# Side-chain swaps in a minibinder against Helicobacter acylphosphatase

The target is acylphosphatase from an unclassified Helicobacter.

Target sequence: MTKTIKITITGKVQGVGYRKFSKANADTLGITGTSKNLADGSVEIYAQGEQAPLDTFLDLLKTGPQRANVNDLKCEAIAGKHFSHFEILE

Starting binder sequence: NNSEEKRRLRAAIRAIIALGRALIREIEEGGEASEQLRAMTKVFLRRADKVEKEIDRLTAEKLRKILEQLAFLYLTIIKVFPRDLEEAEEQQ

Structure prediction before any mutation:
């Protein structure tokens, strides 16, 4: 069953390869969606996929790339969005 | 029955943990894991450690979910960990 979640990550997460890390993992796990730097310094990710891949993706995002420092990760289920691939939004 | 299913699930979970730990040792012995691969191995080991502490107290439903998650991550690590044996074996 495909689910869509909106994820907000705070900490030292911009300028450290976080969006590149998120795309590499999403592509490997078969997850579609987007990753975008927000003006407040957080990263916003939409992730769509099956439950086990999504659970794994969340754990990877909590770990982050080596240069990142993840302070918090919040997610919420959303409906009505469709993503054909995973994109980094500028 | 539920008791027999739990026993089968625990055995499968212990097996996948053993396989994953062996694979991770092989990856660590290689010395040049990508940042992605290193993150995946950390997640696997963290999940394995937590499960081993709780495995006898979990419901069948939780055991099924855990097995699915560990198996998925194990297979994902195999996919990311490069296998260069195919090139060596085929090109002679």
């Amino acid at each position: 069953m495909t689910k869509t979640i909106k994820i907000t990550i705070t900490g030292k997460v911009q300028g450290v390869g976080y969006r590149k890390f998120s795309k590499a993992n999403a592509d490997t796990l078969g997850i579609t969606g987007t990753s975008k730097n927000l003006a407040d310094g957080s990263v916003e990710i939409y992730a769509q996929g099956e439950q086990a891949p999504l659970d794994t993706f969340l754990d990877l995002l909590k770990t982050g790339p080596q240069r990142a420092n993840v302070n918090d990760l919040k997610c919420e289920a959303i409906a009505g969005k469709h993503f054909s691939h995973f994109e980094i939004l500028e | 029955n539920n008791s027999e299913e739990k026993r089968r699930l625990r055995a499968a979970i212990r097996a996948i943990i053993a396989l994953g730990r062996a694979l991770i040792r092989e990856i660590e012995e290689g010395g040049e894991a990508s940042e992605q691969l290193r993150a995946m191995t950390k997640v696997f080991l963290r999940r394995a450690d937590k499960v081993e502490k709780e495995i006898d107290r979990l419901t069948a439903e939780k055991l099924r979910k855990i097995l699915e998650q560990l198996a998925f991550l194990y297979l994902t690590i195999i996919k990311v960990f490069p296998r260069d044996l195919e090139e060596a074996e085929e090109q002679q």

All structures and effects on binding described here come from computational prediction, not from laboratory measurement.

## The binder's second helix and its neighbour

Binder Glu35 rests against target Pro65 and hydrogen-bonds to the backbone of target Gln66. Which way does predicted affinity move with Glu35→Asp?

Prediction: Upward. Asp35 keeps both contacts and adds target Phe21, while binder Arg38 now bonds to target Gln66 and binder Ala39 meets target Thr63. The shorter side chain probably lets the helix settle closer. This variant becomes the reference, the design to beat.

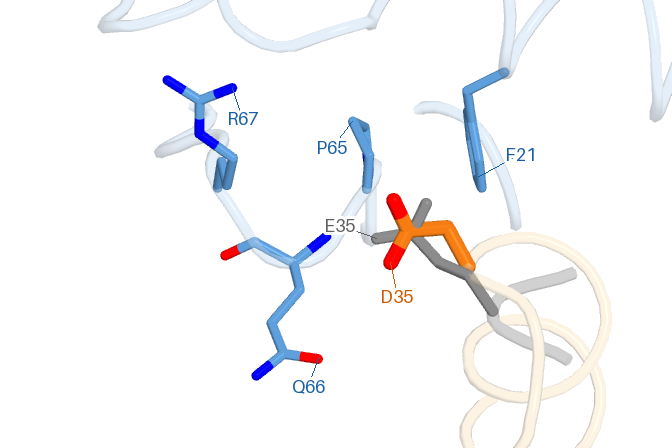
Glu35→Asp beside target Phe21, Pro65, Gln66 and Arg67, with the old side chain gray, the new one orange and target residues blue. Only one of the repeated predictions is pictured each time, with dashes for its possible hydrogen bonds; the discussion ignores those that don't recur across predictions.

Binder Val43 lies against target Asp59 and Leu60. Is the Val43→Tyr variant expected to hold on as well as the reference?

Prediction: No, far less well. The ring touches target Thr56 and Asp59 but leaves Leu60. Binder Arg46 loses its hydrogen bond to target Thr63, and binder Arg47 its salt bridge to target Asp59, suggesting that the added bulk pushes the surfaces apart.

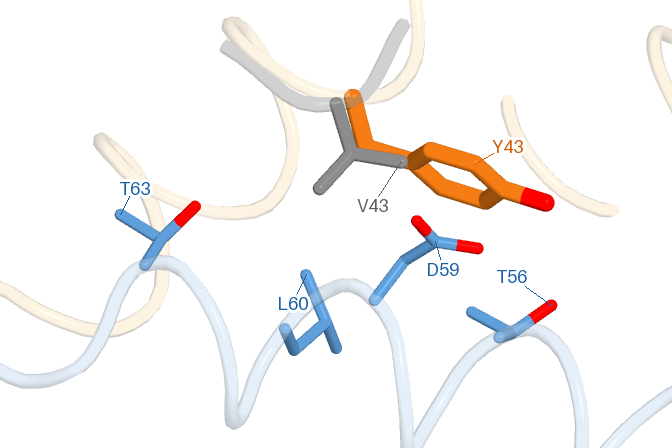
Val43→Tyr with target Thr56, Asp59, Leu60 and Thr63.

Leu73, on the binder's third helix, only grazes target Thr56. Is Leu73→Val a predicted improvement?

Prediction: No, roughly equal. Valine grazes the same residue, so little seems to depend on the extra length. The reference keeps leucine.

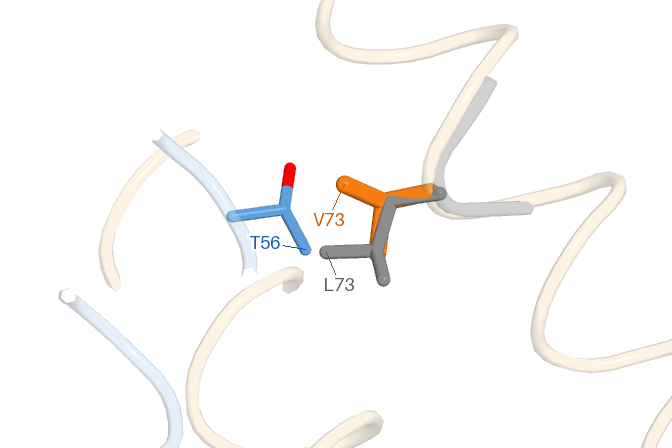
Leu73→Val with target Thr56.

Binder Val80 brushes target Thr28. Does Val80→Ile favour or disfavour modelled binding?

Prediction: It does neither. Isoleucine finds no lasting contact, and although binder Arg47 now touches target Thr56, the reference is unchanged.

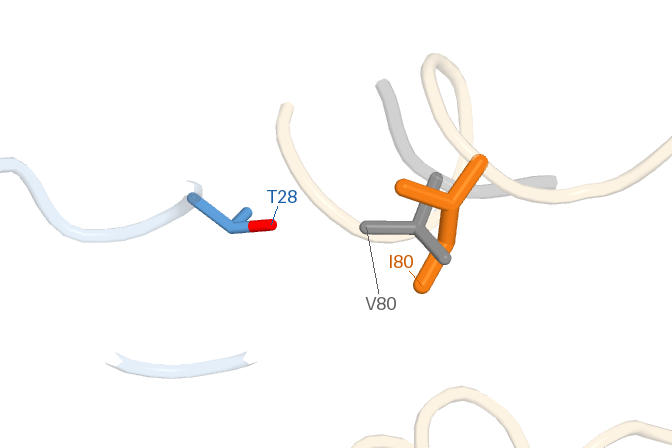
Val80→Ile with target Thr28.

Binder Gln36 nestles against target Ala24 and Asn25, hydrogen-bonding to the Ala24 backbone and to Asn25 and Thr28. Up, down or flat: predicted binding after Gln36→Tyr?

Prediction: Down, steeply. The model cannot place this variant reliably, so its contacts are unknown. A rigid ring probably cannot reproduce the bonds of glutamine's amide, which both donates and accepts.

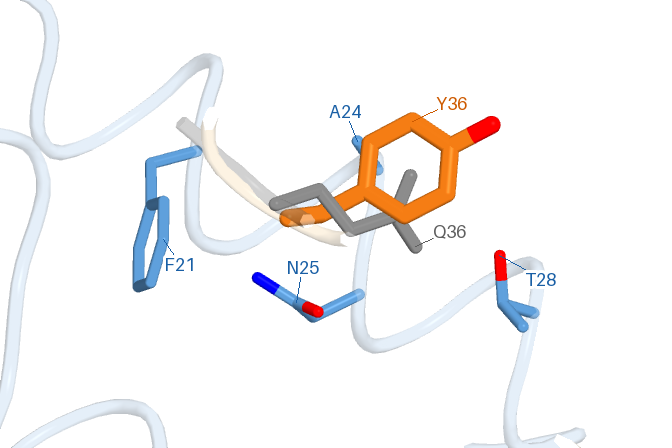
Gln36→Tyr with target Phe21, Ala24, Asn25 and Thr28.

Binder Met40 leans on target Leu60. In which direction does Met40→Tyr move computed affinity?

Prediction: Sharply downward. Tyrosine still meets target Leu60, so the contacts do not explain the drop. This spot may need methionine's slender, flexible chain.

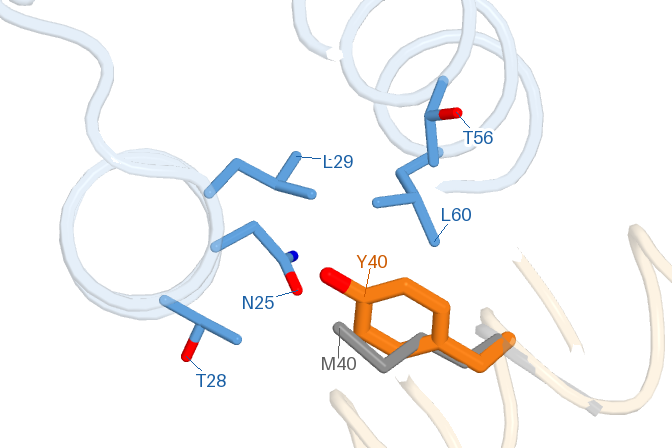
Met40→Tyr with target Asn25, Thr28, Leu29, Thr56 and Leu60.

Binder Arg38 hydrogen-bonds to target Gln66, and binder Ala39 fits against target Phe21 and Thr63. Does the modelled Arg38→His + Ala39→Val variant hold on as well as before?

Prediction: No, much less well. His38 loses touch with the target, Val39 adds target Leu60, and binder Asp35 comes away from target Phe21. Lost reach at 38, crowding at 39, or both could be responsible.

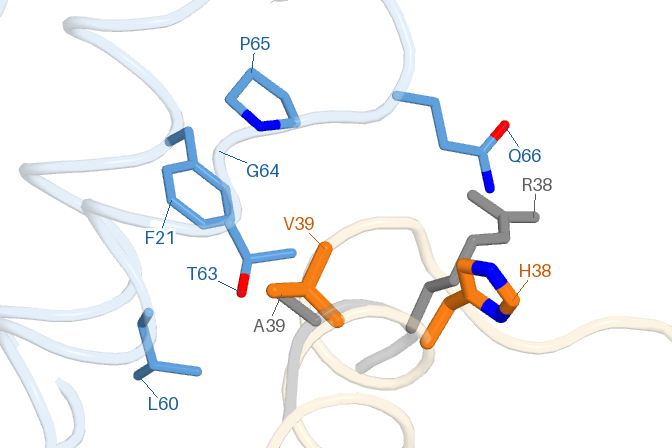
Arg38→His + Ala39→Val with target Phe21, Leu60, Thr63 and Gly64 to Gln66.

Binder Asp35 touches target Phe21 and Pro65 and bonds to the Gln66 backbone; binder Thr76 skims target Thr28 and Leu29. Is Asp35→Tyr + Thr76→Ser predicted to improve on the reference?

Prediction: No, a step backward. Tyr35 keeps the packing but drops the hydrogen bond, and binder Ala39 leaves target Thr63, despite new contacts elsewhere. Ser76 behaves much like threonine, making position 35 the likelier, though unproven, cause.

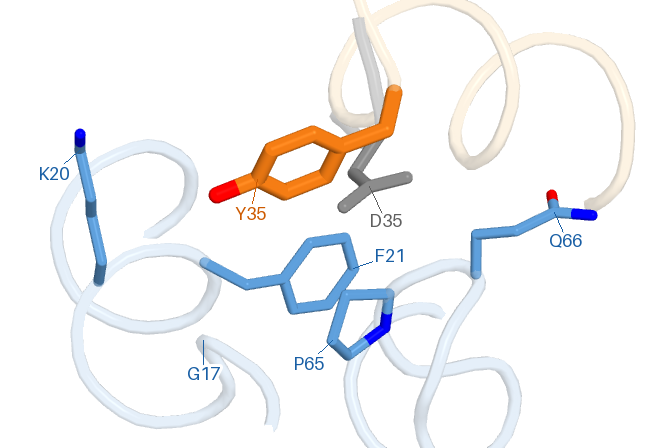
Asp35→Tyr with target Gly17, Lys20, Phe21, Pro65 and Gln66.

## The third helix and the area around target Thr56

Binder Phe72 covers target Leu29, Pro53 and Thr56. Does Phe72→His help or hinder predicted binding?

Prediction: Neither. Histidine retains only target Pro53, while binder Arg47 picks up target Thr56. Full coverage of this patch appears dispensable, but phenylalanine stays.

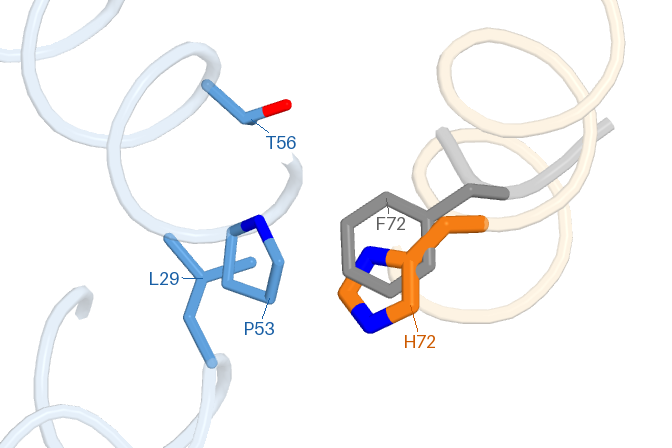
Phe72→His with target Leu29, Pro53 and Thr56.

Binder Gln69 makes glancing contact with target Asp55, while Glu89, on the binder's fourth helix, makes no stable contact. Up, down or flat: modelled binding after Gln69→Tyr + Glu89→Ala?

Prediction: Up. Tyr69 lies against target Asp55 and hydrogen-bonds to target Asp59, whose carboxylate suits a hydroxyl donor. Ala89 stays clear of the target. Tyrosine is the plausible source of the gain, though neither swap is tested alone. Both enter the new reference.

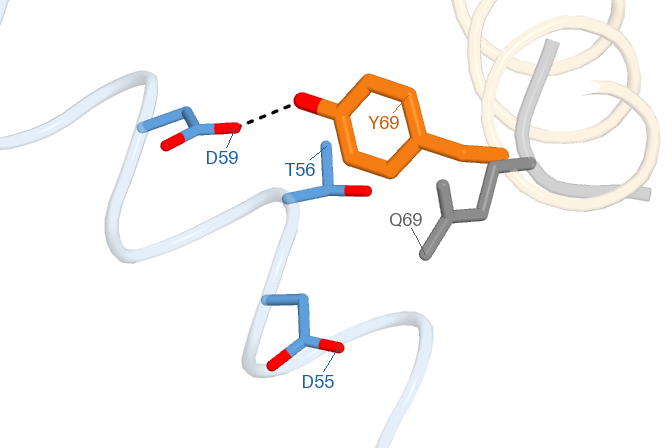
Gln69→Tyr with target Asp55, Thr56 and Asp59.

Binder Met40 contacts target Leu60, and binder Leu73 grazes target Thr56. Where does predicted affinity go with Met40→Leu + Leu73→Ala?

Prediction: Downward. Leu40 still touches target Leu60, while Ala73 falls out of reach. Branching at 40 may fit poorly, or the small alanine may leave a gap.

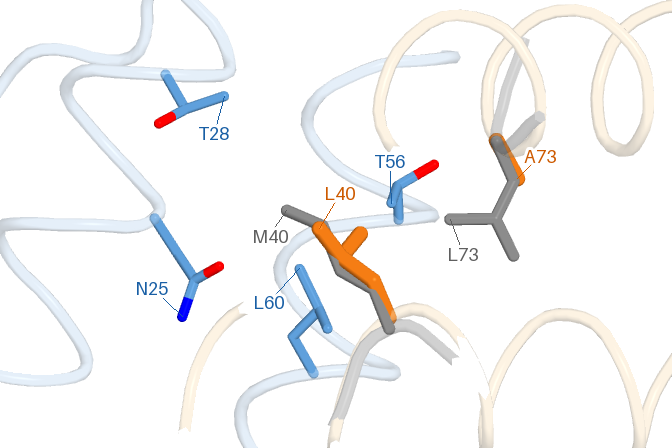
Met40→Leu + Leu73→Ala with target Asn25, Thr28, Thr56 and Leu60.

Ala18, on the binder's first helix, has no regular target partner, whereas binder Met40 has target Leu60. Should the Ala18→Arg + Met40→Leu variant be expected to hold on as well as the reference?

Prediction: No, less well. Arg18 finds no partner, Leu40 keeps target Leu60, and binder Arg38 adds packing against target Gln66. The contacts show no clear cause, but leucine at 40 is shared with the previous variant, making it the suspect.

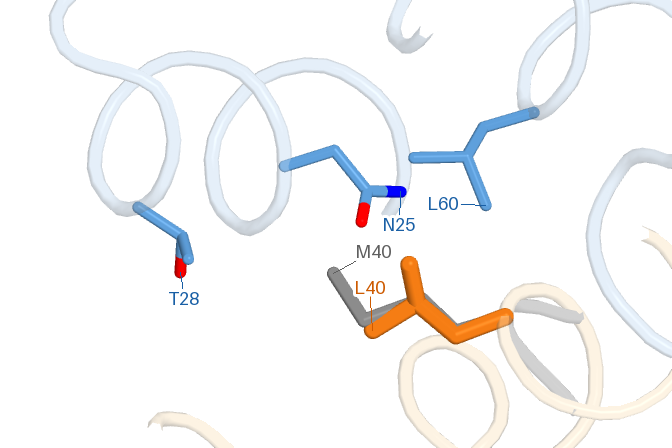
Met40→Leu with target Asn25, Thr28 and Leu60.

## The stretch facing target Phe21 to Thr28

Binder Val80 still brushes target Thr28. With Tyr69 and Ala89 now present, is Val80→Ile a predicted improvement?

Prediction: No, a setback. Isoleucine also brushes target Thr28, but binder Lys79 loses its hydrogen bond to that residue's backbone, which may account for the decline. A swap that is neutral in one background can be costly in another.

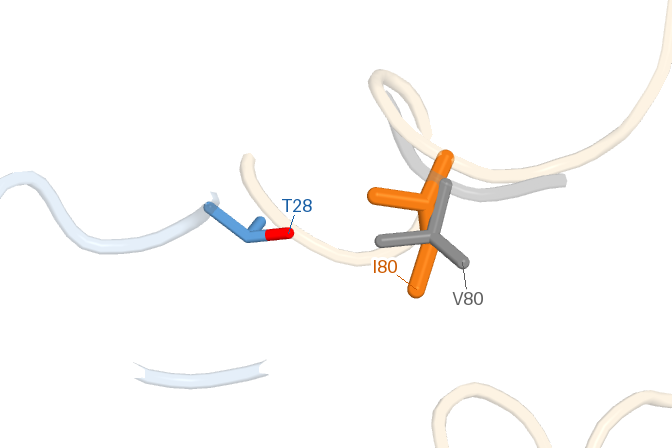
Val80→Ile with target Thr28.

Binder Asp35 meets target Phe21, Pro65 and the Gln66 backbone, and binder Lys42 lightly touches target Thr63. Does Asp35→Glu + Lys42→Ser favour computed binding?

Prediction: It strongly disfavours it. Glu35 keeps target Pro65 and the backbone bond but loses Phe21, and Ser42 is out of contact. This agrees with the earlier preference for aspartate, although serine may share the cost.

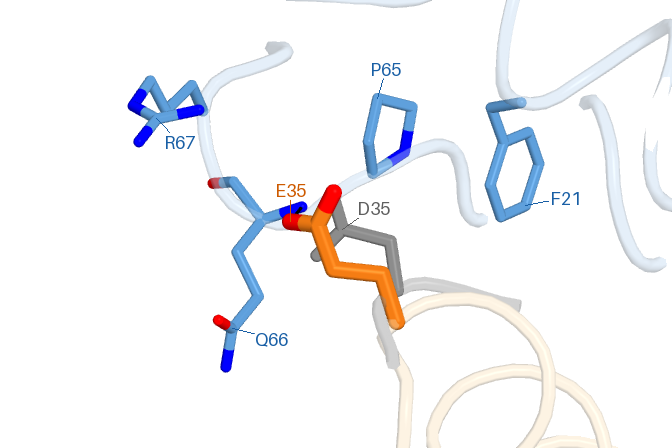
Asp35→Glu with target Phe21, Pro65, Gln66 and Arg67.

Binder Gln36 bonds to target Ala24, Asn25 and Thr28, and binder Arg46 to target Thr63. Up, down or flat: predicted binding after Gln36→His + Arg46→Ala?

Prediction: Far down. His36 still bonds to target Asn25 and Thr28 but misses the Ala24 backbone, and Ala46 loses contact. Binder Asp35 also lets go of target Phe21 and Gln66. This end of the helix may shift, though the two swaps cannot be separated here.

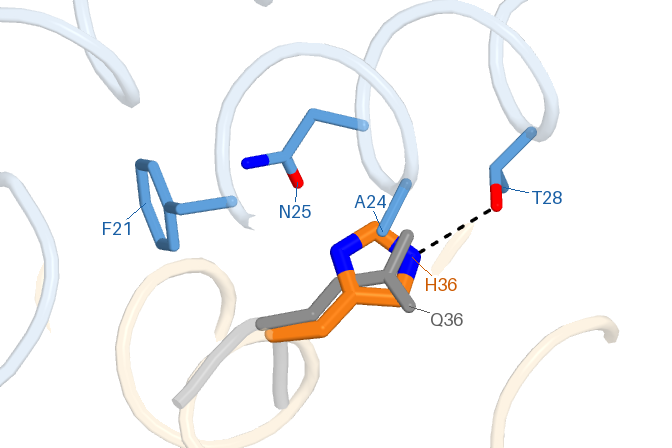
Gln36→His with target Phe21, Ala24, Asn25 and Thr28.

In the reference, binder Gln36 has its hydrogen bonds to target Ala24, Asn25 and Thr28. Which way does Gln36→Leu send modelled affinity?

Prediction: Sharply downward. Leucine is similar in size but cannot hydrogen-bond through its side chain, and it merely rests against target Asn25. Binder Asp35 again loses target Phe21 and Gln66, suggesting that glutamine also holds its neighbour in place.

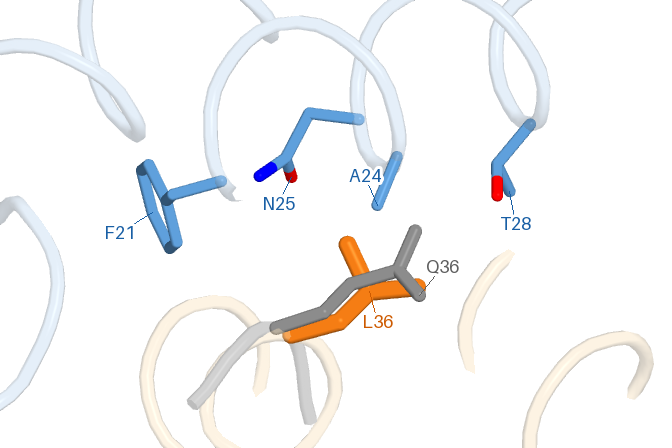
Gln36→Leu with target Phe21, Ala24, Asn25 and Thr28.

## Around target Pro53, Thr63 and Gln66

Binder Arg38 bonds to target Gln66, and binder Phe72 spans target Leu29, Pro53 and Thr56. Is the Arg38→Glu + Phe72→Met variant predicted to hold on as well as before?

Prediction: No, far less well. Glu38 only skims target Gln66, Met72 shifts to target Ala52 and Pro53, and binder Asp35 loses target Phe21 and Gln66. Since position 72 tolerates histidine, the charge reversal is the likelier cause, perhaps by repelling nearby Asp35.

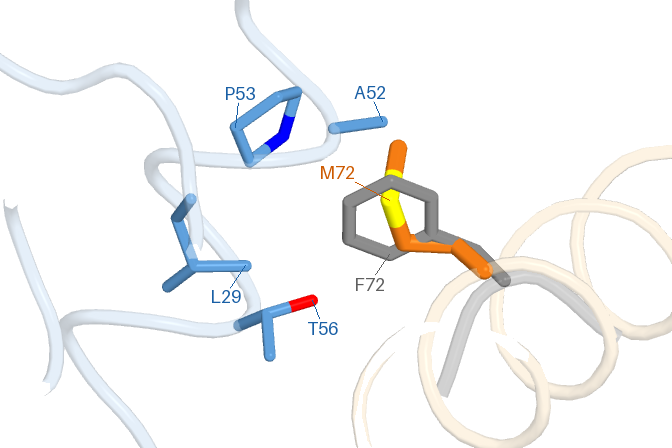
Phe72→Met with target Leu29, Ala52, Pro53 and Thr56.

Binder Phe72 occupies that same patch, and binder Lys79 bonds to the backbone of target Thr28. Is Phe72→Leu + Lys79→Tyr an expected improvement?

Prediction: No, about equal. Leu72 meets target Ala52 and Pro53, and Tyr79 trades the hydrogen bond for packing against target Thr28. Added contacts, including binder Glu68 with target Ala52 and binder Tyr69 with target Thr56, may offset the losses. Neither swap is kept.

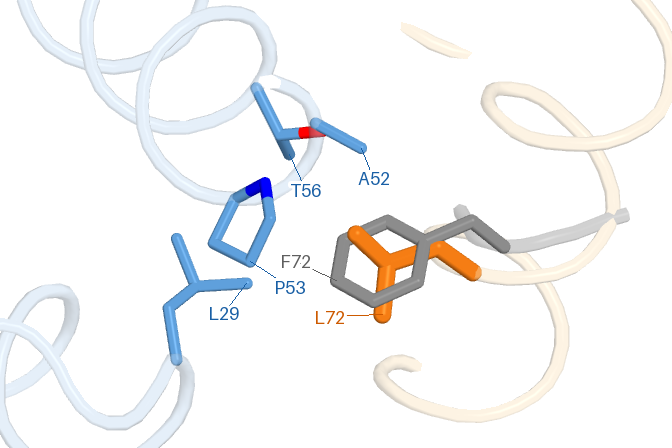
Phe72→Leu with target Leu29, Ala52, Pro53 and Thr56.

Binder Arg46 hydrogen-bonds to target Thr63. Does Arg46→Asn favour or disfavour predicted binding?

Prediction: It does neither, and arginine stays. Asparagine makes no lasting contact, so this bond seems expendable. That points toward histidine as the main liability in Gln36→His + Arg46→Ala.

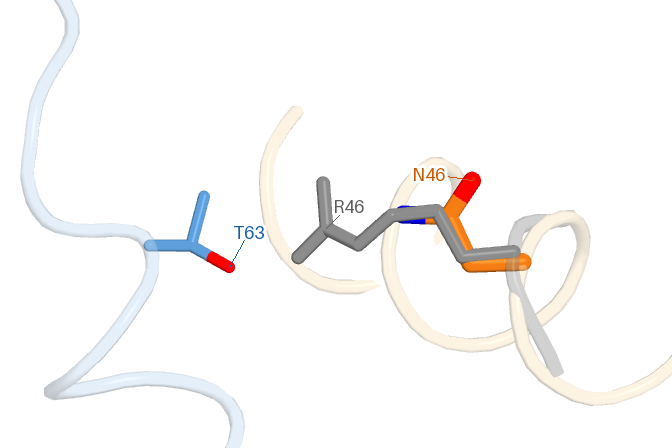
Arg46→Asn with target Thr63.

## What this target wants

The best design carries Glu35→Asp + Gln69→Tyr + Glu89→Ala. It is predicted to bind far better than the starting binder, with a confidently modelled interface.

Final binder sequence: NNSEEKRRLRAAIRAIIALGRALIREIEEGGEASDQLRAMTKVFLRRADKVEKEIDRLTAEKLRKILEYLAFLYLTIIKVFPRDLEEAAEQQ

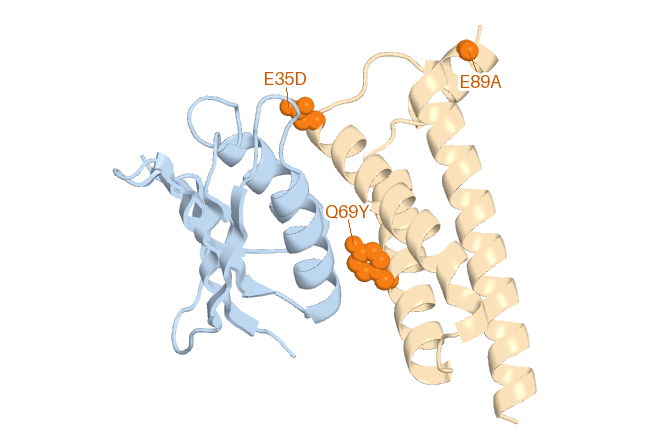
The whole final complex, with the target pale blue, the binder pale orange and side chains that differ from the start as orange spheres.

The predictions favour an interface carried mainly by the binder's second helix. They call for glutamine at 36, bonding to target Ala24, Asn25 and Thr28, and a short aspartate at 35, beside target Phe21, Pro65 and Gln66. Flexible methionine at 40 and compact valine at 43 suit target Leu60. Arg38 and small Ala39 look worth keeping, though they are changed only in paired swaps. Target Asp59 is well served by a salt bridge from binder Arg47 and, probably, a hydrogen bond from binder Tyr69.

Binder positions 46, 72 and 73 accept some substitutions without gain, as does 79 in one pairing. The predictions argue against tyrosine at 36, 40 or 43, a nonpolar residue at 36 and isoleucine at 80 in the final background. More tentatively, they disfavour leucine at 40, a longer side chain at 35 and negative charge at 38.